Editing a nanobody against a Bacteroidales tetratricopeptide repeat protein

A tryptophan, the only one in the target sequence, sits on a helix among the aromatic, aliphatic and polar side chains of the site considered here. The target is a tetratricopeptide repeat protein from Bacteroidales, possibly a single domain of it, and the binder is a nanobody.

Target sequence: MTLPTEITHLIDKNEIEEAIVAITRLIENSHDNACLFFERGRLFWRLERRRDAISDYARAAELDPSSPAAEALEQAMTIMQFYDKSRYNP

Starting nanobody: QVQLQESGGGLVQAGGSLRLSCAASGRTSSILAMGWFRQAPGKEREFVAAIASTFGITNYADSVKGRFTISRDNAKNTVYLQMNSLKPEDTAVYYCAAKASRSRSGISAYWGQGTQVTVSS

In silico complex, binder last:
Amino acid sequence: MTLPTEITHLIDKNEIEEAIVAITRLIENSHDNACLFFERGRLFWRLERRRDAISDYARAAELDPSSPAAEALEQAMTIMQFYDKSRYNP
Amino acid sequence: QVQLQESGGGLVQAGGSLRLSCAASGRTSSILAMGWFRQAPGKEREFVAAIASTFGITNYADSVKGRFTISRDNAKNTVYLQMNSLKPEDTAVYYCAAKASRSRSGISAYWGQGTQVTVSS
């Protein structure tokens, strides 16, 4: 369930758009692999493509309910709402 | 309940750096995200940065991107705001905030008392 070394090297060099392209090619060949969607979602978030990240997290959670993607989705949604609608703090 | 305590504010020259800390206590296992807001005199409070409890999910206001970095130490239930290349416009009271889940109440927000950051030219 780890990313290929080629992709992790791209991420380490901060070549995030290239890493997304590489993961997308892997998804085309293994389109039910929840790990690939989860990892691409993390990269989309780094590029501030928040809707794309949420879509990938949701897809990963749908494909594998035991994936960390469901928690990642909740946390991403919380971050997007963080400063907009603070609740009363008793 | 979650209690938040900020520290690290102070006076610094423009171009300088400060690191703010926010220690959380109480029901910290329910915290989903923590972050920072700031408020200058006569202005509305504005979002600065936030970080989720796991997965390295962060968000920054455009005005601080590239200069500020938010991080967290899960063992200490503490988040940090590293502020570099400070400008007089960054002068404000900085507030720590946390969003935490409740079982049937959804998500609640908690705030610290604030720490003053003053950037002199």

All structures and binding outcomes here are computer predictions, not measurements. Numbering runs sequentially along each chain and follows no antibody scheme. Every edit is to the nanobody, and each mutant is made from and compared with the working design, the best so far.

Q: What does phenylalanine in place of Ile51 do?

A: It is predicted to impair binding. A branched CDR2 side chain becomes a larger ring, but neither design docks reliably, so contacts cannot explain the loss.

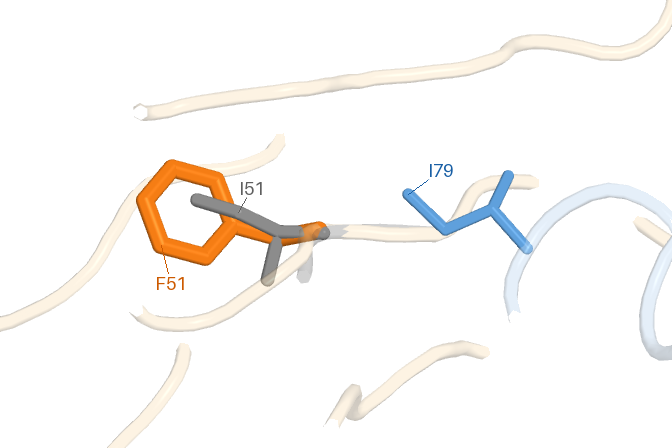
Phenylalanine in place of Ile51, with the old side chain gray, the new one orange and target Ile79 blue. Here and below, any dashes link polar atoms that lie close in one sampled model; a bond that most other predictions lack is treated as absent in the text.

Q: What about serine in place of Thr54, also in CDR2?

A: Predicted binding is about the same. The edit keeps a hydroxyl and drops a methyl group, and the pose stays uncertain.

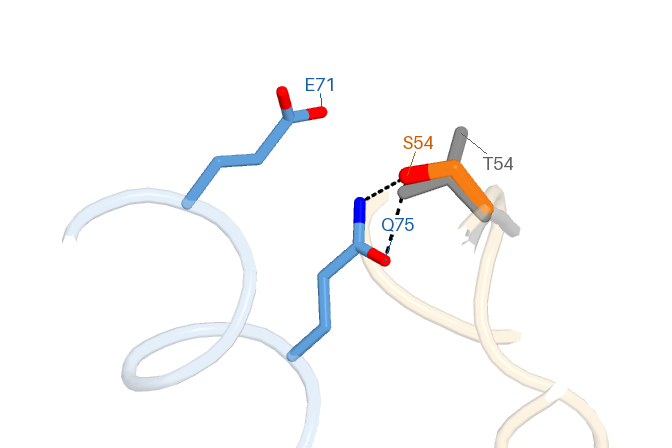
Serine in place of Thr54, with target Glu71 and Gln75.

Q: And histidine in place of its neighbor Ser53?

A: This is predicted to make little difference. With either the small hydroxyl or the imidazole ring, the nanobody has no settled placement.

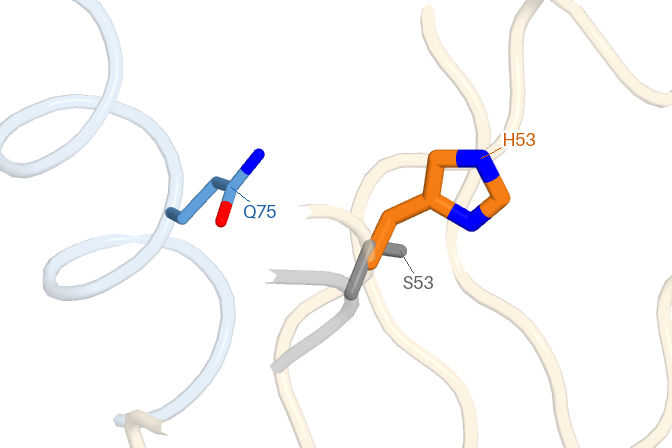
Histidine in place of Ser53, with target Gln75.

Q: What comes of combining tyrosine in place of Leu32, valine in place of Ala50, isoleucine in place of Ala97 and glutamine in place of Ile107?

A: The mutant is predicted to impair binding. Its edits span all three CDRs and mostly add bulk, but none is isolated and there are no dependable contacts to compare.

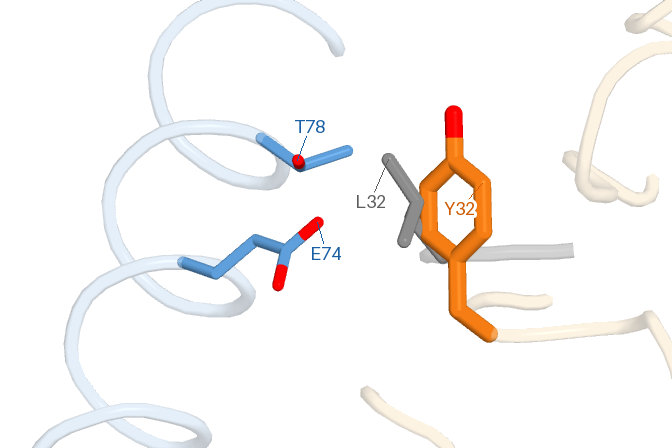
Tyrosine in place of Leu32, with target Glu74 and Thr78.

Q: How does serine in place of Met34, in CDR1, fare?

A: It is predicted to improve binding, and this mutant becomes the working design. The nanobody now takes a well-defined pose, in which Ser34 only grazes target Phe82. So slight a contact suggests an indirect benefit, perhaps a smaller side chain letting the loops settle differently.

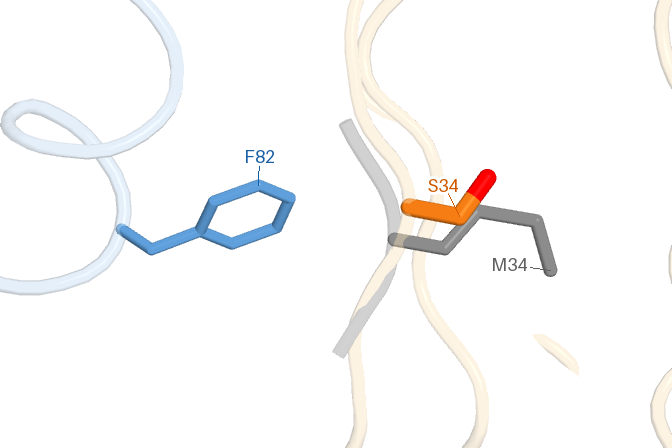
Serine in place of Met34, with target Phe82.

Q: What happens with lysine in place of Leu32, in the same loop?

A: Lysine is predicted to impair binding. Leucine rests against target Glu74 and Thr78, and the pose becomes uncertain after the edit. Although lysine could in principle pair with the glutamate, nonpolar packing seems to matter more here.

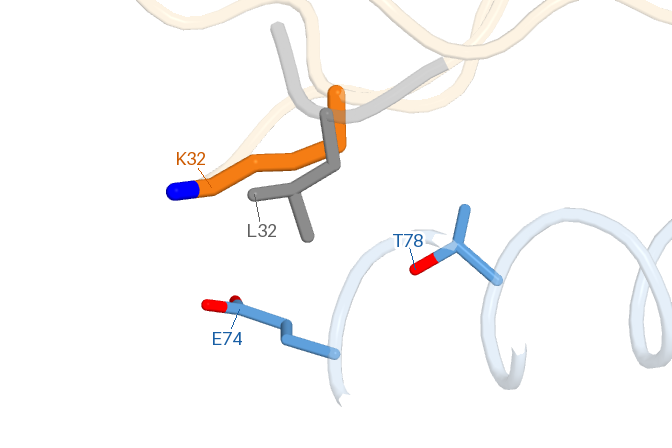
Lysine in place of Leu32, with target Glu74 and Thr78.

Q: What is the effect of glutamine in place of Thr58, in CDR2?

A: Predicted binding holds steady, and threonine stays. Both residues make a backbone hydrogen bond to target Trp45, which probably explains why the side chain matters little.

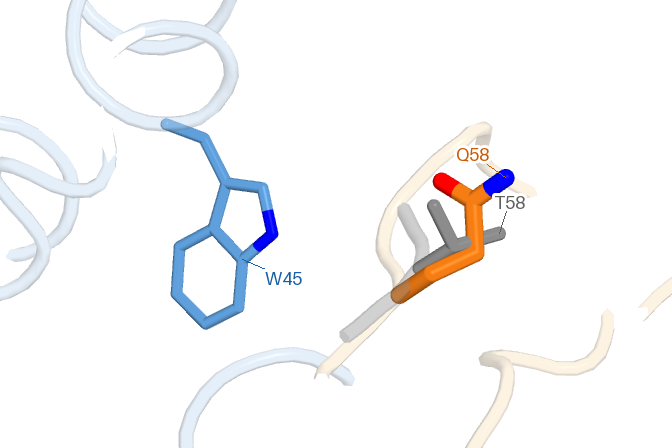
Glutamine in place of Thr58, with target Trp45.

Q: What about proline in place of Ala33, arginine in place of Ser34, tyrosine in place of Ile51 and leucine in place of Phe55?

A: Together they are predicted to impair binding severely, and no reliable pose remains. In the working design, Ala33 fits against target Thr78, Ile79 and Phe82, while Phe55 lies across target Phe38, Pro68, Glu71, Ala72 and Gln75. Losing that ring or crowding CDR1 could each be costly, but the effects cannot be separated.

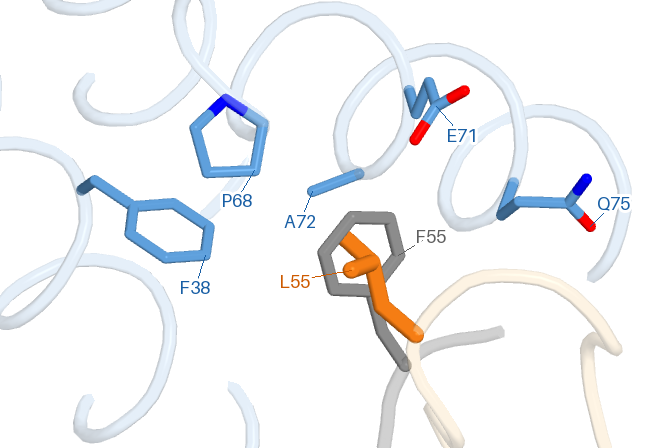
Leucine in place of Phe55, with target Phe38, Pro68, Glu71, Ala72 and Gln75.

Q: How does glutamate in place of Asn59, in CDR2, compare?

A: It leaves predicted binding much as it was and is not kept. A hydrogen bond to target Arg50 becomes a salt bridge, with added packing against target Tyr83. The cost of stripping water from a charged group may cancel these gains.

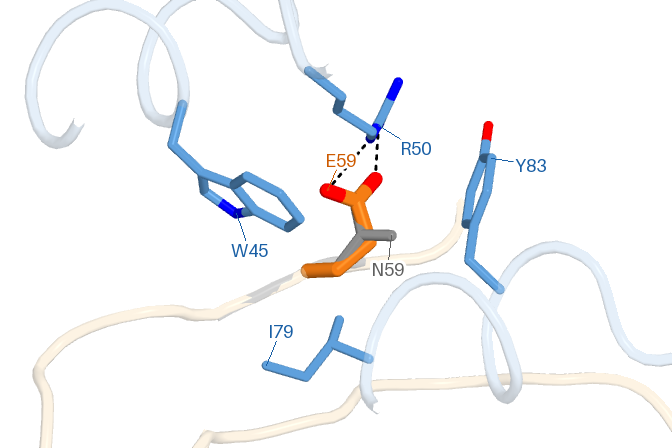
Glutamate in place of Asn59, with target Arg50 and Tyr83.

Q: And glutamate in place of Ile51?

A: This edit is predicted to impair binding. Isoleucine only brushes target Ile79, yet the mutant loses its defined pose. Since phenylalanine also fares worse here, isoleucine may serve mainly to support the shape of CDR2.

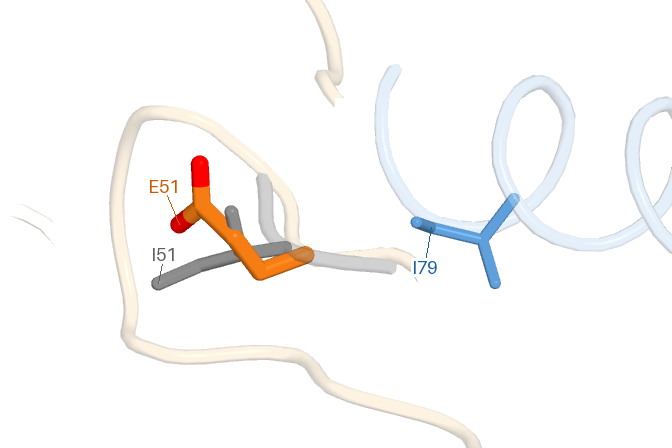
Glutamate in place of Ile51, with target Ile79.

Q: What follows from isoleucine in place of Gly35, glutamate in place of Ala52, valine in place of Phe55 and phenylalanine in place of Ser108?

A: The set is predicted to impair binding greatly, leaving the docking unresolved. Beforehand, Gly35 lightly meets target Phe82, Ala52 sits against target Gln75, and Ser108 has no lasting contact. Valine probably cannot cover the patch under Phe55, and larger residues at 35 and 52 may not fit, though no single cause is established.

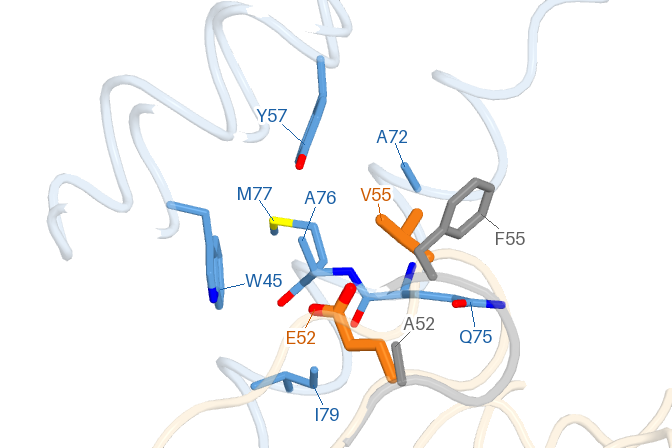
Valine in place of Phe55 and glutamate in place of Ala52, overlaid on the working design's pose, with target Ala72, Gln75 and Ile79.

Q: What of serine in place of Leu32, arginine in place of Gly35, tyrosine in place of Ser53 and valine in place of Ala97?

A: These are predicted to impair binding sharply, with no trustworthy pose. The edits remove the leucine that meets target Glu74 and Thr78 and the serine that hydrogen-bonds to target Gln75. Gly35 and Ala97 both border target Phe82, so crowding of that ring may contribute too.

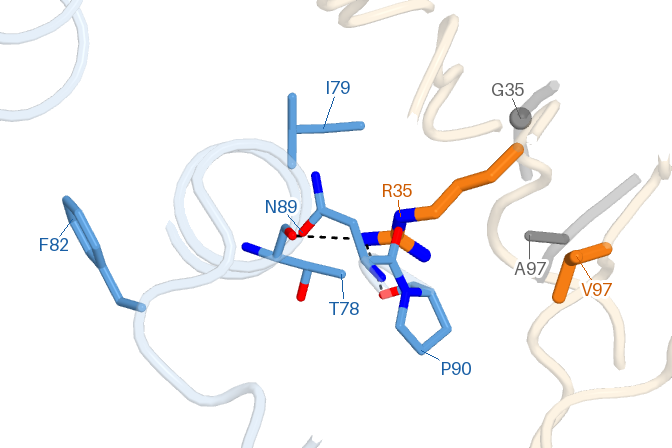
Arginine in place of Gly35 and valine in place of Ala97, with target Thr78, Ile79 and Phe82.

Q: What does proline in place of Ile57 do in CDR2?

A: Proline is predicted to impair binding. Isoleucine nestles against target Trp45, Ala72 and Ala76, whereas the mutant has no clear placement. Proline reaches less far and constrains the backbone, either of which could disturb this hydrophobic contact.

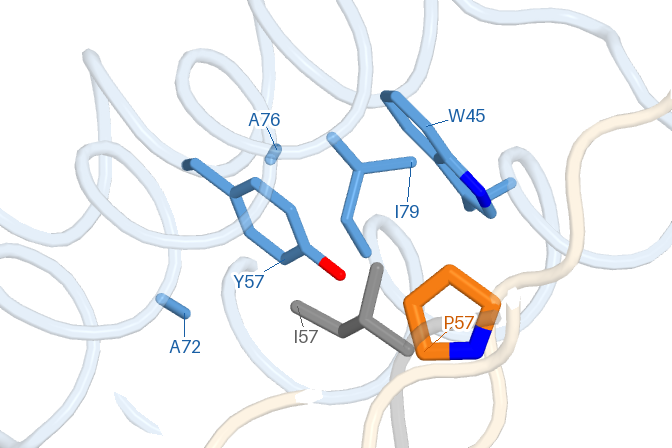
Proline in place of Ile57, with target Trp45, Ala72 and Ala76.

Q: How about asparagine in place of Thr54?

A: Binding is predicted to stay about level, so threonine remains. Asparagine keeps the hydrogen bond to target Glu71 and the backbone bond to target Gln75, but loses the side-chain bond to that glutamine. The binder's Ser53 and Phe55 also lose their hydrogen bonds to it, while Ala52 gains packing against target Ile79, perhaps in compensation.

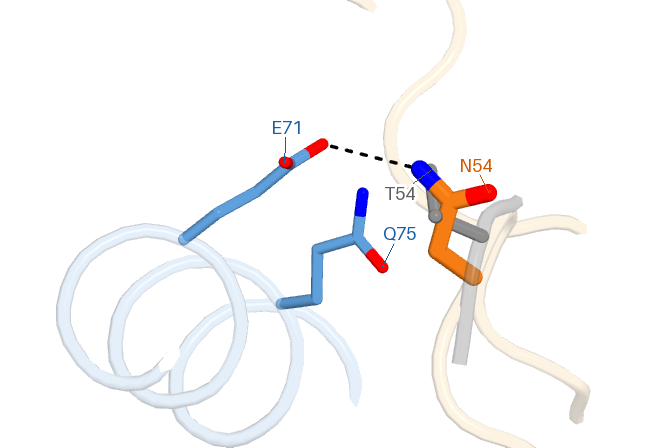
Asparagine in place of Thr54, with target Glu71 and Gln75.

Q: What results from serine in place of Leu32, glutamate in place of Ala50, serine in place of Asn59 and phenylalanine in place of Ile107?

A: The combination is predicted to impair binding by a wide margin, and the pose becomes unreliable. Ala50 lies against target Ile79 and Phe82, a greasy setting likely to suit a carboxylate poorly. The edits also replace the packing side chain of Leu32, the asparagine bonded to target Arg50 and an isoleucine that skims target Thr78 and Gln81, so the cause stays open.

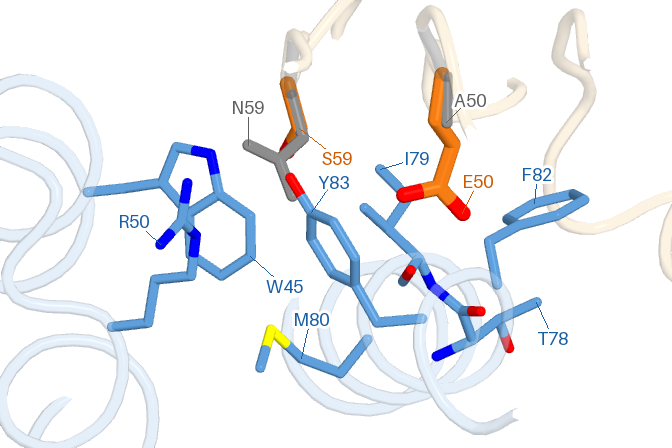
Glutamate in place of Ala50 and serine in place of Asn59, overlaid on the working design's pose, with target Arg50, Ile79 and Phe82.

Q: What happens with methionine in place of Ile57?

A: Methionine is predicted to improve binding and joins Ser34 in the working design. It keeps the contacts with target Trp45, Ala72 and Ala76 and also reaches target Tyr57 and Gln75, suggesting that a long, flexible chain fills this patch better. Elsewhere, the binder's Asn59 now leans on target Arg50, and its Asp62 is no longer close to the like charge of target Glu48.

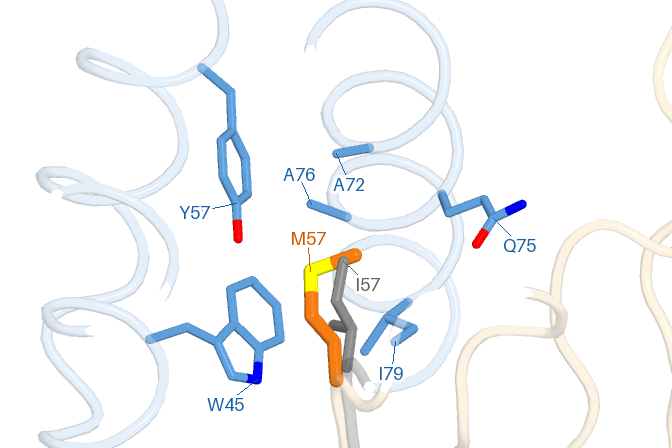
Methionine in place of Ile57, with target Trp45, Tyr57, Ala72, Gln75 and Ala76.

Q: What about alanine in place of Ser53, serine in place of Thr54, leucine in place of Met57 and serine in place of Ala109?

A: This mutant is predicted to impair binding. Leucine retains only target Trp45 and Ala76 from methionine's contacts. Position 53 loses its hydrogen bond to target Gln75, and position 54 its bond to target Glu71. The binder's residue 109 and Trp111 both lose touch with target Pro90.

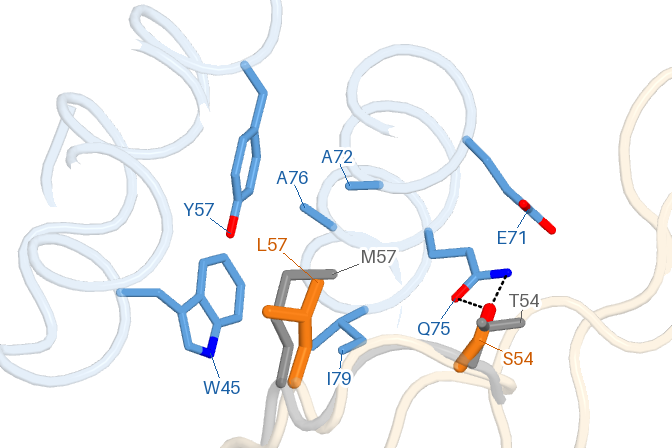
Leucine in place of Met57 and serine in place of Thr54, with target Trp45, Tyr57, Glu71 and Gln75.

Q: And threonine in place of Ser34, alanine in place of Ser53, leucine in place of Met57 and aspartate in place of Ala109?

A: These too are predicted to impair binding. Thr34 grazes target Phe82 as serine does, while the hydrogen bond from position 53 and the contacts with target Pro90 are again lost. Leucine once more covers less than methionine, making it a plausible cause in both mutants, although it is never tested alone.

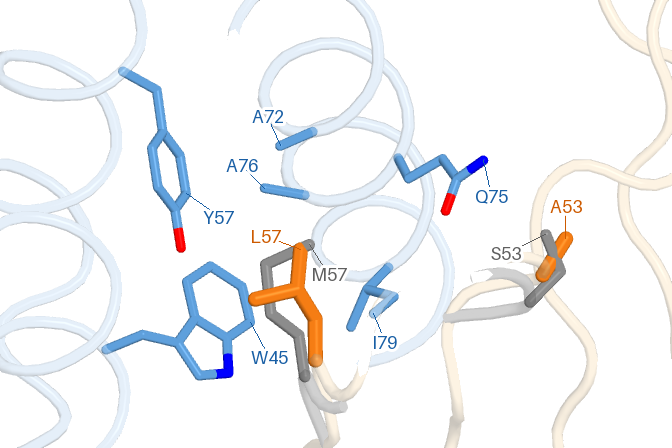
Leucine in place of Met57 and alanine in place of Ser53, with target Trp45, Tyr57, Gln75 and Ala76.

Q: What comes of alanine in place of Ser53, serine in place of Thr54, aspartate in place of Gly56 and glycine in place of Ser105?

A: The group is predicted to improve binding, and all four edits are kept. Ala53 now hydrogen-bonds to target Gln75 through its backbone, and Ser54 holds that glutamine by both backbone and side chain. The bond to target Glu71 is lost, as is the packing of Trp111 against target Pro90, and positions 56 and 105 have no stable contact before or after. The contacts do not explain the gain, and no one edit can take the credit.

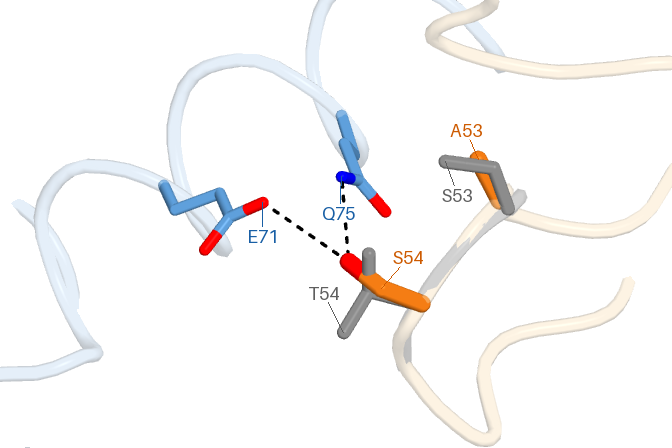
Serine in place of Thr54 and alanine in place of Ser53, with target Glu71 and Gln75.

This last mutant is the best overall, with a confidently modelled interface and far better predicted binding than the start. It carries Ser34, Ala53, Ser54, Asp56, Met57 and Gly105.

Final nanobody: QVQLQESGGGLVQAGGSLRLSCAASGRTSSILASGWFRQAPGKEREFVAAIAASFDMTNYADSVKGRFTISRDNAKNTVYLQMNSLKPEDTAVYYCAAKASRSRGGISAYWGQGTQVTVSS

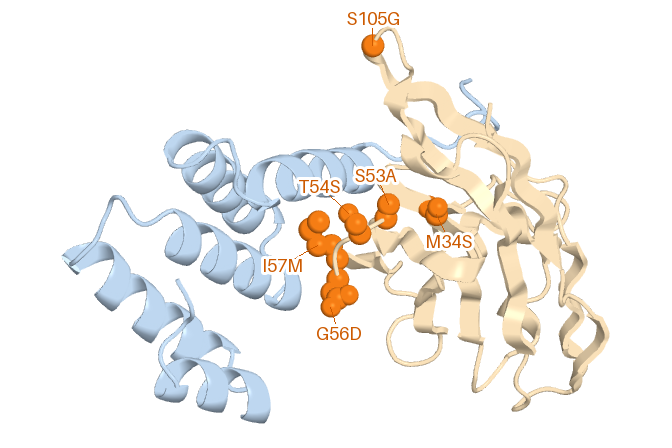
The whole final complex, with the target pale blue, the binder pale orange and side chains that differ from the start as orange spheres.

The predictions favor a binder whose CDR2 covers the target's hydrophobic helical surface, with an aromatic ring at 55 against target Phe38 and Pro68 and a long, flexible methionine at 57 against target Trp45 and Tyr57. Small residues at 52 to 54 surround target Gln75, with 53 and 54 supplying hydrogen bonds. The backbone at 58 bonds to target Trp45, a polar side chain at 59 meets target Arg50, and framework Lys65 pairs with target Glu48.

Along the target's stretch from Glu74 to Phe82, the predictions favor leucine at binder position 32, serine at 34 and small residues at 33, 35, 50 and 97, with the binder's Phe37 and Lys99 also resting on target Phe82. They disfavor lysine at 32, proline at 57 and the tested replacements for Ile51. On the weaker evidence of combined edits, they also argue against a smaller side chain at 55, leucine at 57, and added bulk or charge at the small positions facing target Phe82.